Mutating a helical minibinder against a fungal MAPEG protein

The target is an Agaricomycetes member of the MAPEG family, the membrane-associated proteins in eicosanoid and glutathione metabolism, and its sequence here may be just one domain. The site lies mostly along helices, with nonpolar stretches and several basic residues.

Target sequence: MSTTITVPAGFAYLAPAFASTVLLLLGQTINVSRHRKLANIPYPQVYAENKEAEASKAAYIFNCAQRAHQNTLEQLPVLYVTTILTALKYPVVASSALGFWALTRVSYTRGYSTGEPKKRGSFLFKLGSLISVGLIFSSVYVSGAVANFY

The starting binder, of 68 residues: DEDEEEEALEESVFELFAALAALIVKDAEEDGDEDVVEWTRILASASISMMRGALRYEIRQRERAREQ

Backbone model:
Amino acid sequence: MSTTITVPAGFAYLAPAFASTVLLLLGQTINVSRHRKLANIPYPQVYAENKEAEASKAAYIFNCAQRAHQNTLEQLPVLYVTTILTALKYPVVASSALGFWALTRVSYTRGYSTGEPKKRGSFLFKLGSLISVGLIFSSVYVSGAVANFY
Amino acid sequence: DEDEEEEALEESVFELFAALAALIVKDAEEDGDEDVVEWTRILASASISMMRGALRYEIRQRERAREQ
């Protein structure tokens, strides 16, 4: 037996966007695990110590991979909320923005994992940041419209 | 009519998403560790396929509604 919940038209576009962020996070977790093994950094350490990173390029690269993953986790709650709110009025735009944000995080993760983050991720990181700011503003606008403040 | 304009806009946004995903894959291929390139291809391909499926689903639901 199943329960059916009716959602507004357009919410189906959110599914692939959320799935993209799940795939991103899975890839980031695997990347961190790989670099942890290469650097011989044991659990439960989240980061190699500064002296370890100074003495070992592998430990430094591990720290970069971990920072990229942690930074993505820090931003996800805002991105999920702002995307859902924006999607109440602009579902295709919101879903595409979140999906593309997830894809720019690949470039961000790659930049950190090579140990030269400024060199490879600068443009796409900036674009991802613009997307996140845009979702924040649109979510505020749509929230006001839905609440009948205007 | 408004349904045709909305569907054309949705197709245009999808095409933009696919084009940007292709640019990200191309960027990864230029410098890639082979494992990172493969991950990037999988993520981009899965994202495009799922978005296309969502577009087809929405169009099909609108067609069903019109038949009722």

All structures and binding outcomes here come from computational prediction, not measurement. Each mutant is made from, and compared with, the best design so far, which we call the parent. The first parent is the starting binder, which cannot be placed on the target with any confidence.

L43F, in the binder's second helix, is predicted to stabilize the complex greatly. There is now a defined pose, with the phenylalanine lying among target residues S20, L23 and L24 on one helix and A102, L103 and V106 on another. The leucine has no reliable contacts to compare, but the larger, flat ring probably fills this mostly nonpolar groove well enough to anchor the binder. This mutant becomes the parent.

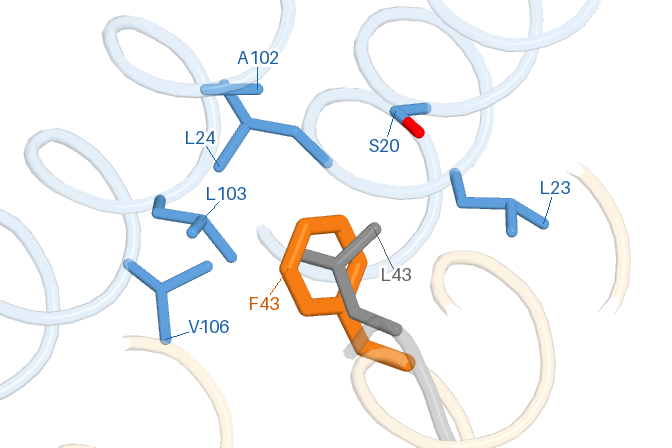
L43F, with the old side chain in gray, the new one in orange, and target residues S20, L23, L24, A102, L103 and V106 in blue. The close-ups each come from a single predicted structure, whose polar contacts are dashed; the discussion ignores those that don't recur across predictions.

E30Q, in the first helix, leaves the modelled interaction about as strong as before. Glutamate and glutamine both only graze target R120, so removing the charge seems to matter little in this pose. The parent keeps E30.

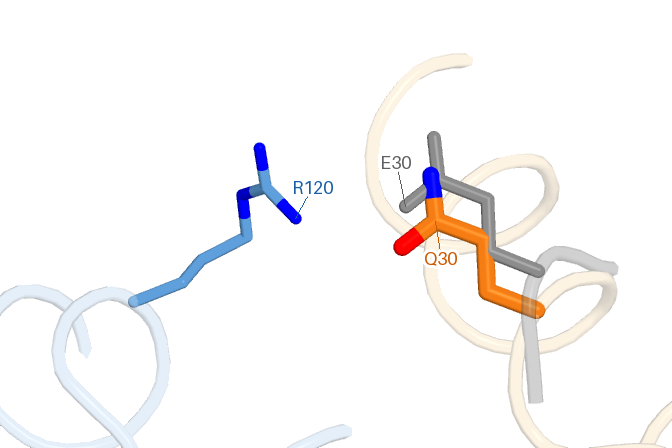
E30Q beside target R120.

With F17W and L20I together in the first helix, the modelled interaction gets much weaker. Both positions still meet target F100 and L103, and the tryptophan keeps target G99 while adding S96. Elsewhere, binder A21 leaves target L103, and binder M51 shifts from target P16 and A17 to Y13. The bulkier ring or the β-branched isoleucine may change how the helices settle, but we cannot separate the two. Neither is kept.

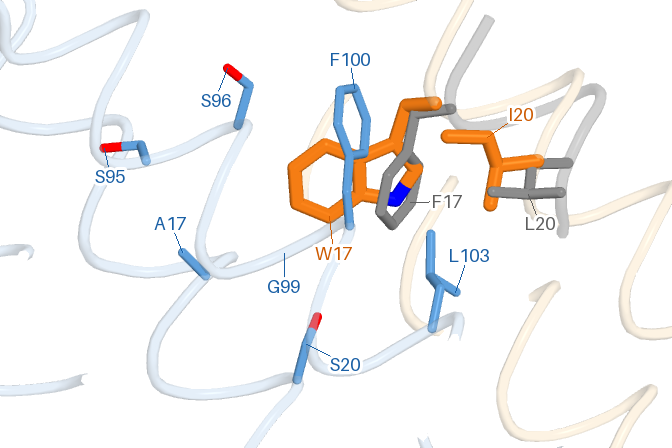
F17W and L20I with target residues including S96, G99, F100 and L103.

V13T in the first helix and W39T in the second are jointly predicted to destabilize the complex severely, and the binder no longer has a reliable placement. In the parent, V13 only brushes target S96 and F100, whereas W39 lies against target L24, G27 and V106. Losing that broad indole surface is the likelier cause, although neither mutation is tested alone. The parent stands.

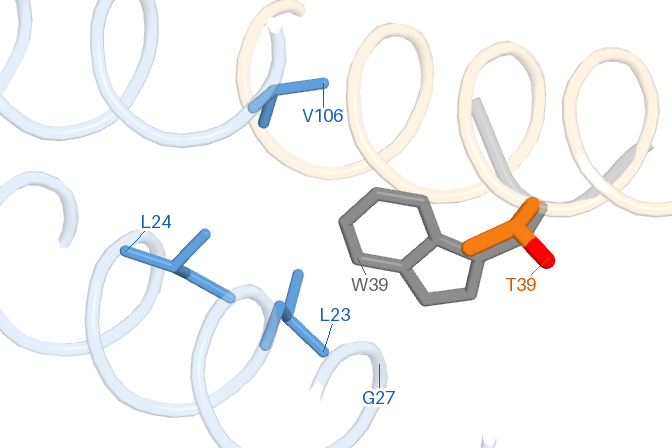
W39T, laid onto the parent's pose, near target L23, L24, G27 and V106.

F17Y in the first helix, paired with D35Y in the second, makes the modelled interaction stronger. Y17 touches target G99, F100 and L103, just as the phenylalanine does. Position 35 trades a salt bridge to target R34 for a ring that rests along target G27, I30, N31 and R34 and hydrogen-bonds to the G27 backbone. The first helix also adjusts, with binder L20, L23 and I24 reaching target L124, R120 and S107 respectively, while some contacts go, including a hydrogen bond from binder S47 to target S20. The wider footprint at 35 is an attractive explanation, but the credit belongs to the pair, and both mutations are carried forward.

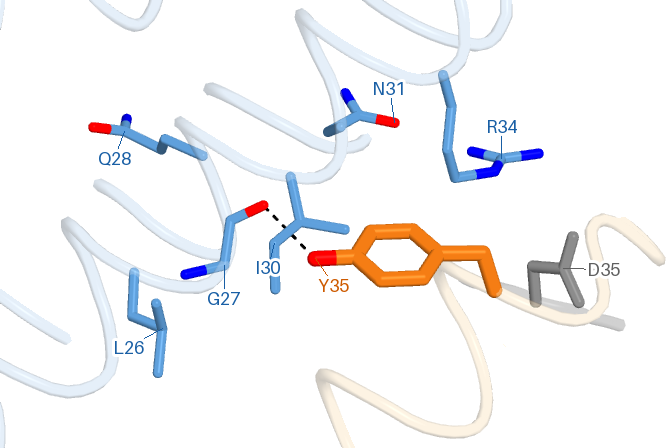
D35Y alongside target residues including G27, I30, N31 and R34.

F43Y is predicted to destabilize the complex strongly. The added hydroxyl hydrogen-bonds to the backbone of target S20, and the ring keeps its groove neighbours except target A102. Farther off, binder E30 loses a salt bridge that it makes to target K118 in this parent, and binder L20 parts from target L124. Presumably the groove has little room for a polar tip, and the new bond does not repay the cost of burying it. F43 stays.

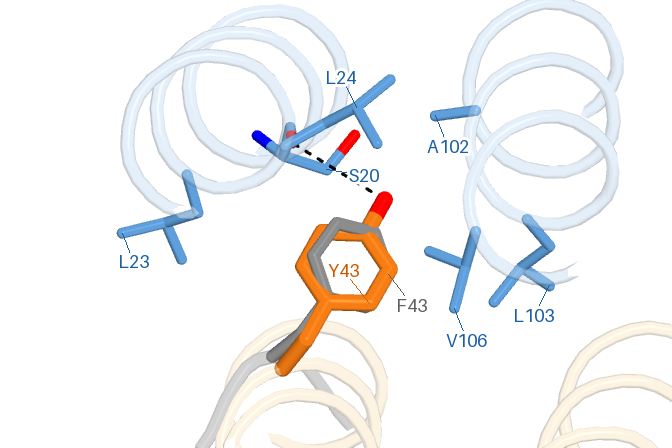
F43Y amid target S20, L23, L24, A102, L103 and V106.

The modelled interaction gets weaker when M50W and E58W go into the second helix. W50 covers the same target residues as methionine, P16 and A19. E58 hydrogen-bonds to the target backbone at G10 and A12 and touches Y13, whereas W58 lacks those bonds and lies against target A9, G10 and V92. Binder E10 also loses its hydrogen bond to target Y13. Extra bulk may disturb this end of the interface, with either tryptophan potentially responsible, and both are dropped.

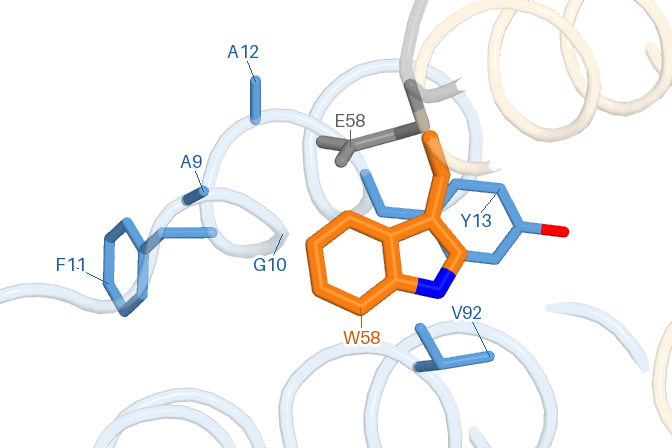
E58W near target A9, G10, F11, A12, Y13 and V92.

E10K, a charge reversal early in the first helix, is predicted to destabilize the complex. Lysine still lies against target Y13 and V92, but it cannot accept a hydrogen bond as glutamate can, and the bond to Y13 disappears. Binder E58 bonds to that tyrosine instead and lets go of target G10. This suggests that an acceptor at position 10 helps organize the local polar contacts. The parent retains glutamate.

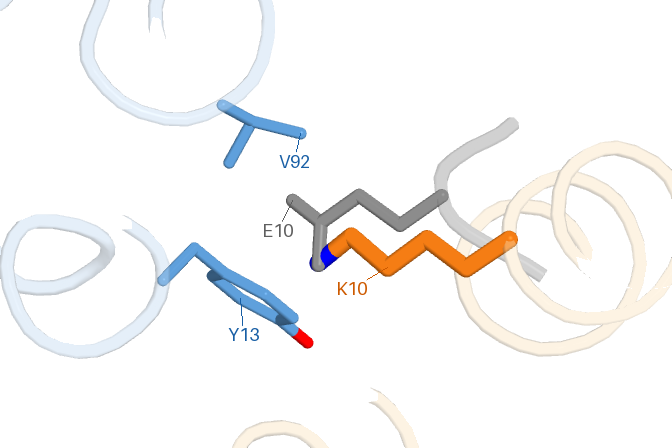
E10K next to target Y13 and V92.

Combining D27P in the first helix with W39Y in the second makes the modelled interaction far weaker. D27 sits against target R110 and forms a salt bridge with target R120, while proline hardly reaches either and tends to distort a helix. Y39 keeps the tryptophan's hydrogen bond to the backbone of target L23 and adds one to L24, but gives up close packing with target L24 and T109. Lost charge, helix strain and a smaller ring could all contribute. The mutant is set aside.

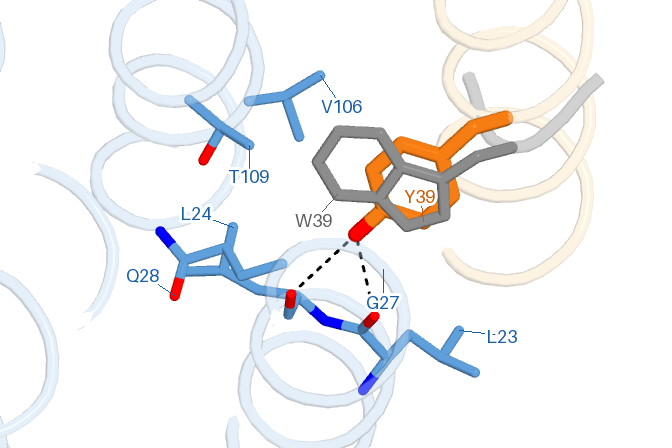
W39Y with target L23, L24, G27, Q28, V106 and T109.

D31L, at the end of the first helix, and M50Y, in the second, are together predicted to destabilize the complex greatly. Leucine remains beside target R110 and T114 but cannot reproduce the aspartate's salt bridge to the arginine. Y50 adds target A15 to the methionine's P16 and A19, and binder W39 slips off target T109. The missing ion pair is a plausible cause, though a ring at 50 may also fit poorly. Neither mutation is adopted.

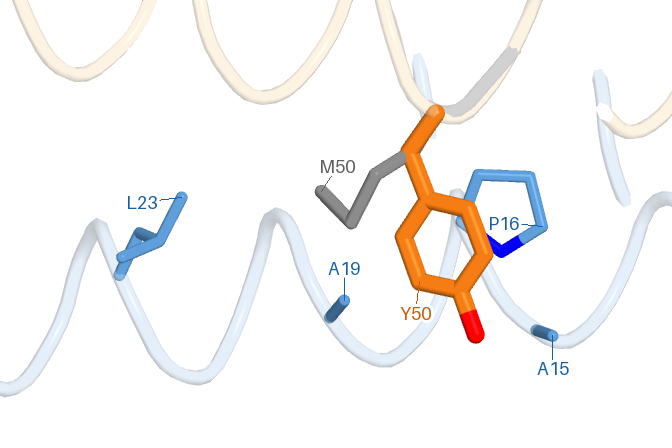
M50Y facing target A15, P16, A19 and L23.

E58Q has no appreciable effect on the predicted stability of the complex. Glutamine stays in touch with target G10 and Y13 but lacks the glutamate's hydrogen bonds to the G10 and A12 backbone. Those bonds therefore look dispensable, and their loss alone is unlikely to explain the double tryptophan mutant. The parent is unchanged.

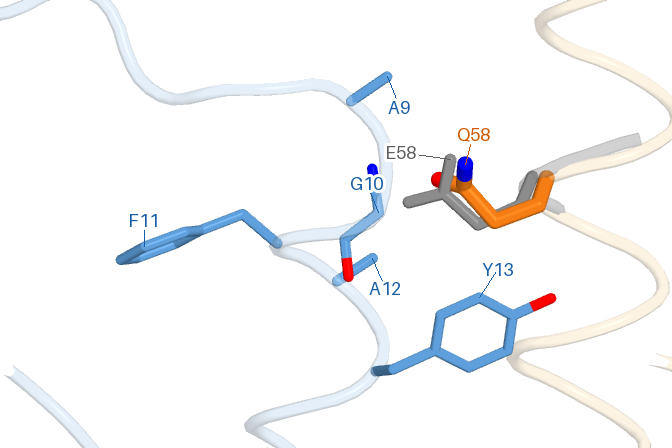
E58Q beside the target segment from A9 to Y13.

After I24V, in the first helix, the modelled interaction is essentially the same. The shorter side chain keeps target L103 and S107 and no longer reaches L124, while binder A21 closes on target L103. A slightly smaller nonpolar residue apparently serves here, but with nothing gained, I24 remains.

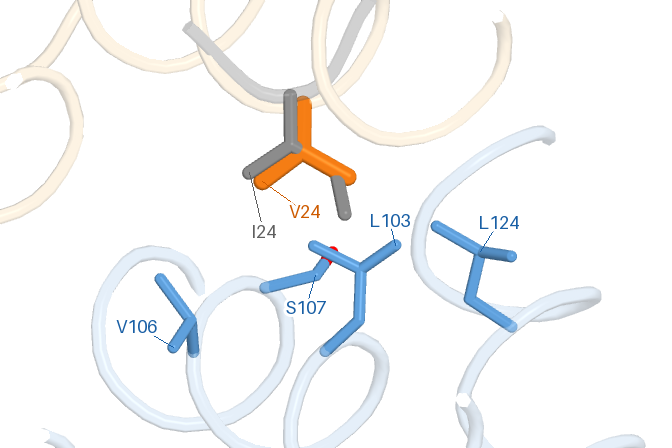
I24V among target L103, V106, S107 and L124.

L16A in the first helix plus F43V in the second weakens the modelled interaction. Alanine still touches target F100, as the leucine does. Valine, however, reaches only target L23, where phenylalanine spans the groove across to target A102, L103 and V106. An underfilled groove is the natural reading, although L16A may share the blame. We stay with the parent.

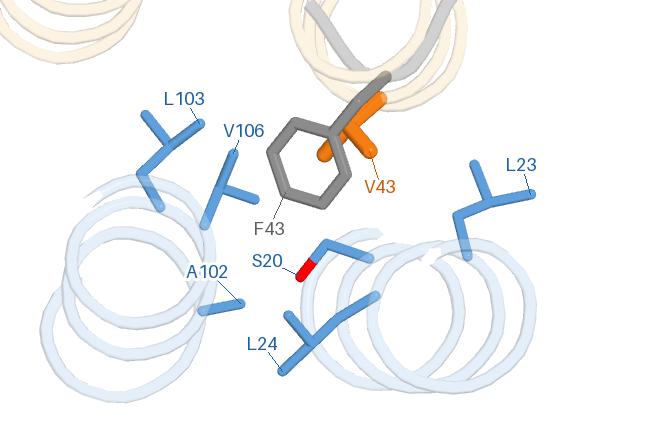
F43V with target S20, L23, L24, A102, L103 and V106.

Y35F and V36M, neighbours at the start of the second helix, are predicted neither to stabilize nor to destabilize the complex noticeably. F35 loses the hydrogen bond and packing at target G27 but keeps I30, N31 and R34. M36 extends beyond the valine's partner, target R110, to target N31 and T109, and the salt bridge from binder E30 to target K118 goes. Either the ring matters more than its hydroxyl, or the methionine makes up for the losses. The pair is not carried forward.

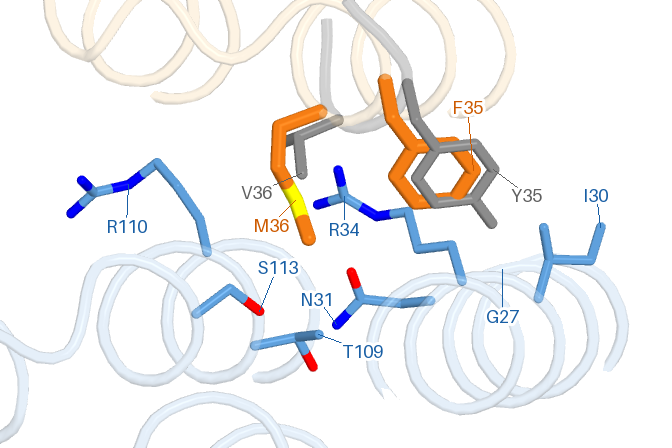
Y35F and V36M near target residues including G27, I30, N31, R34, T109 and R110.

M51G removes a side chain from the second helix, and the modelled interaction holds about level. Methionine leans on target P16, which glycine scarcely reaches, so that contact seems to contribute little. The parent keeps M51.

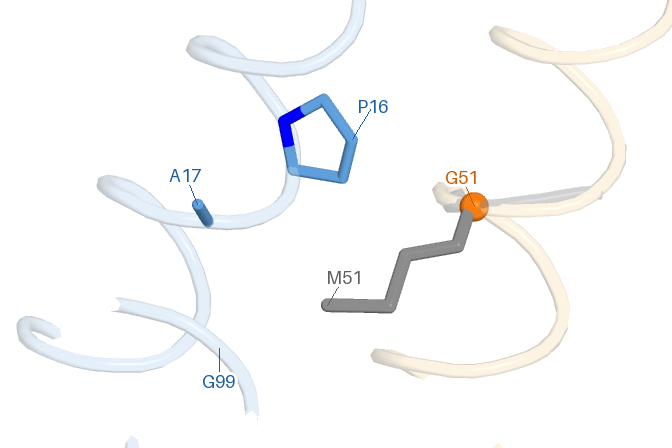
M51G opposite target P16, A17 and G99.

T40I with E58S, both in the second helix, is predicted to destabilize the complex. Threonine only skims target V106, while isoleucine presses against V106 and R110. Serine keeps just target Y13 from the glutamate's contacts, and binder M51 leaves target P16. Since E58Q tolerates losing the backbone bonds, the contacts offer no clear explanation; crowding at 40 and too short a side chain at 58 are both possible. Both mutations are discarded.

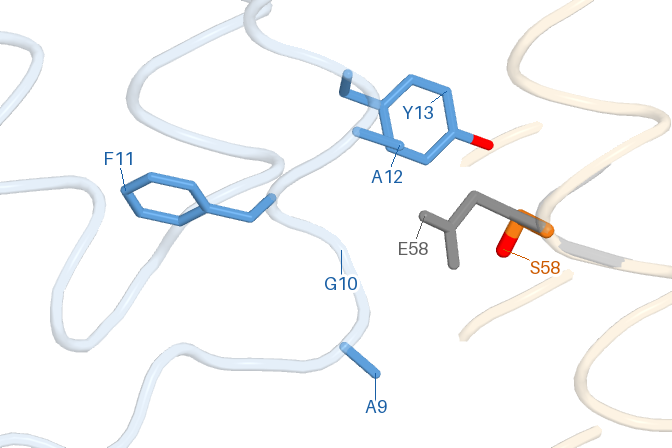
E58S by target A9, G10, F11, A12 and Y13.

With A21F in the first helix and M51W in the second, the modelled interaction weakens sharply. F21 rests on target L103, which alanine only grazes, and W51 spreads from target P16 to Y13, A17 and S95. But binder L20 and I24 both lose target L124, and I24 loses target S107 too. One or both rings may prop the binder away from the surface, gaining local contact at the expense of the overall fit. The parent stands.

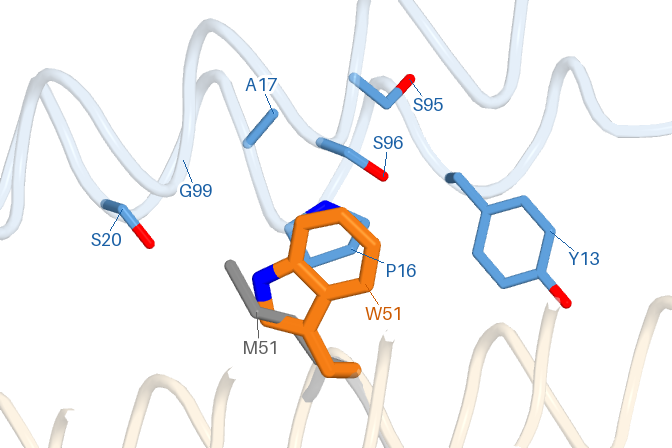
M51W with target residues including Y13, P16, A17 and S95.

Y57A and E58Q, late in the second helix, leave the predicted stability about where it was. Y57 touches target A12, whereas alanine has no consistent partner, and Q58 keeps only target Y13 of the glutamate's neighbours. This part of the binder seems to depend little on target G10 and A12. Neither mutation is retained.

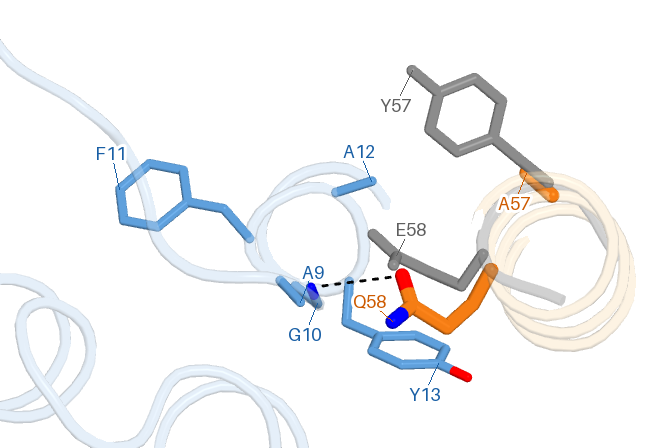
E58Q and Y57A beside target residues A9 through Y13.

The best design overall carries L43F, F17Y and D35Y. Its modelled interaction is far stronger than that of the starting binder, and its interface is predicted with confidence.

Final sequence: DEDEEEEALEESVFELYAALAALIVKDAEEDGDEYVVEWTRIFASASISMMRGALRYEIRQRERAREQ

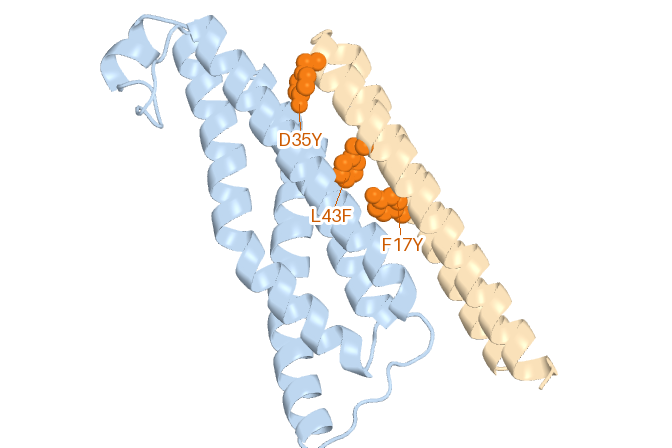
The whole final complex, with the target in pale blue, the binder in pale orange, and the side chains changed by F17Y, D35Y and L43F as orange spheres.

For this target, the predictions favor above all a phenylalanine at binder position 43, bridging the groove between target S20, L23 and L24 and target A102, L103 and V106. Leucine and tyrosine are both much poorer there, so size and a nonpolar tip each appear to count. Evidence from paired mutations supports tryptophan at 39 against target L24, G27 and V106, and a tyrosine or perhaps phenylalanine at 35 along target I30, N31 and R34. On the first helix, the favored arrangement has Y17 and L20 over target F100 and L103, with isoleucine or valine at 24.

Around this core, the predictions favor glutamate at binder position 10, hydrogen-bonded to target Y13, and, less certainly, aspartates at 27 and 31, paired with target R120 and R110. The binder tolerates glutamine at 30 or 58, glycine at 51 and alanine at 57. The things to avoid are a hydroxyl or a small side chain at 43, lysine at 10 and, judging only from double mutants, proline at 27, a smaller residue at 39, and bulky additions such as tryptophan at 17, 51 or 58 or an aromatic ring at 21 or 50. Several of those rings gain contacts of their own, yet each belongs to a mutant whose modelled interaction is weaker.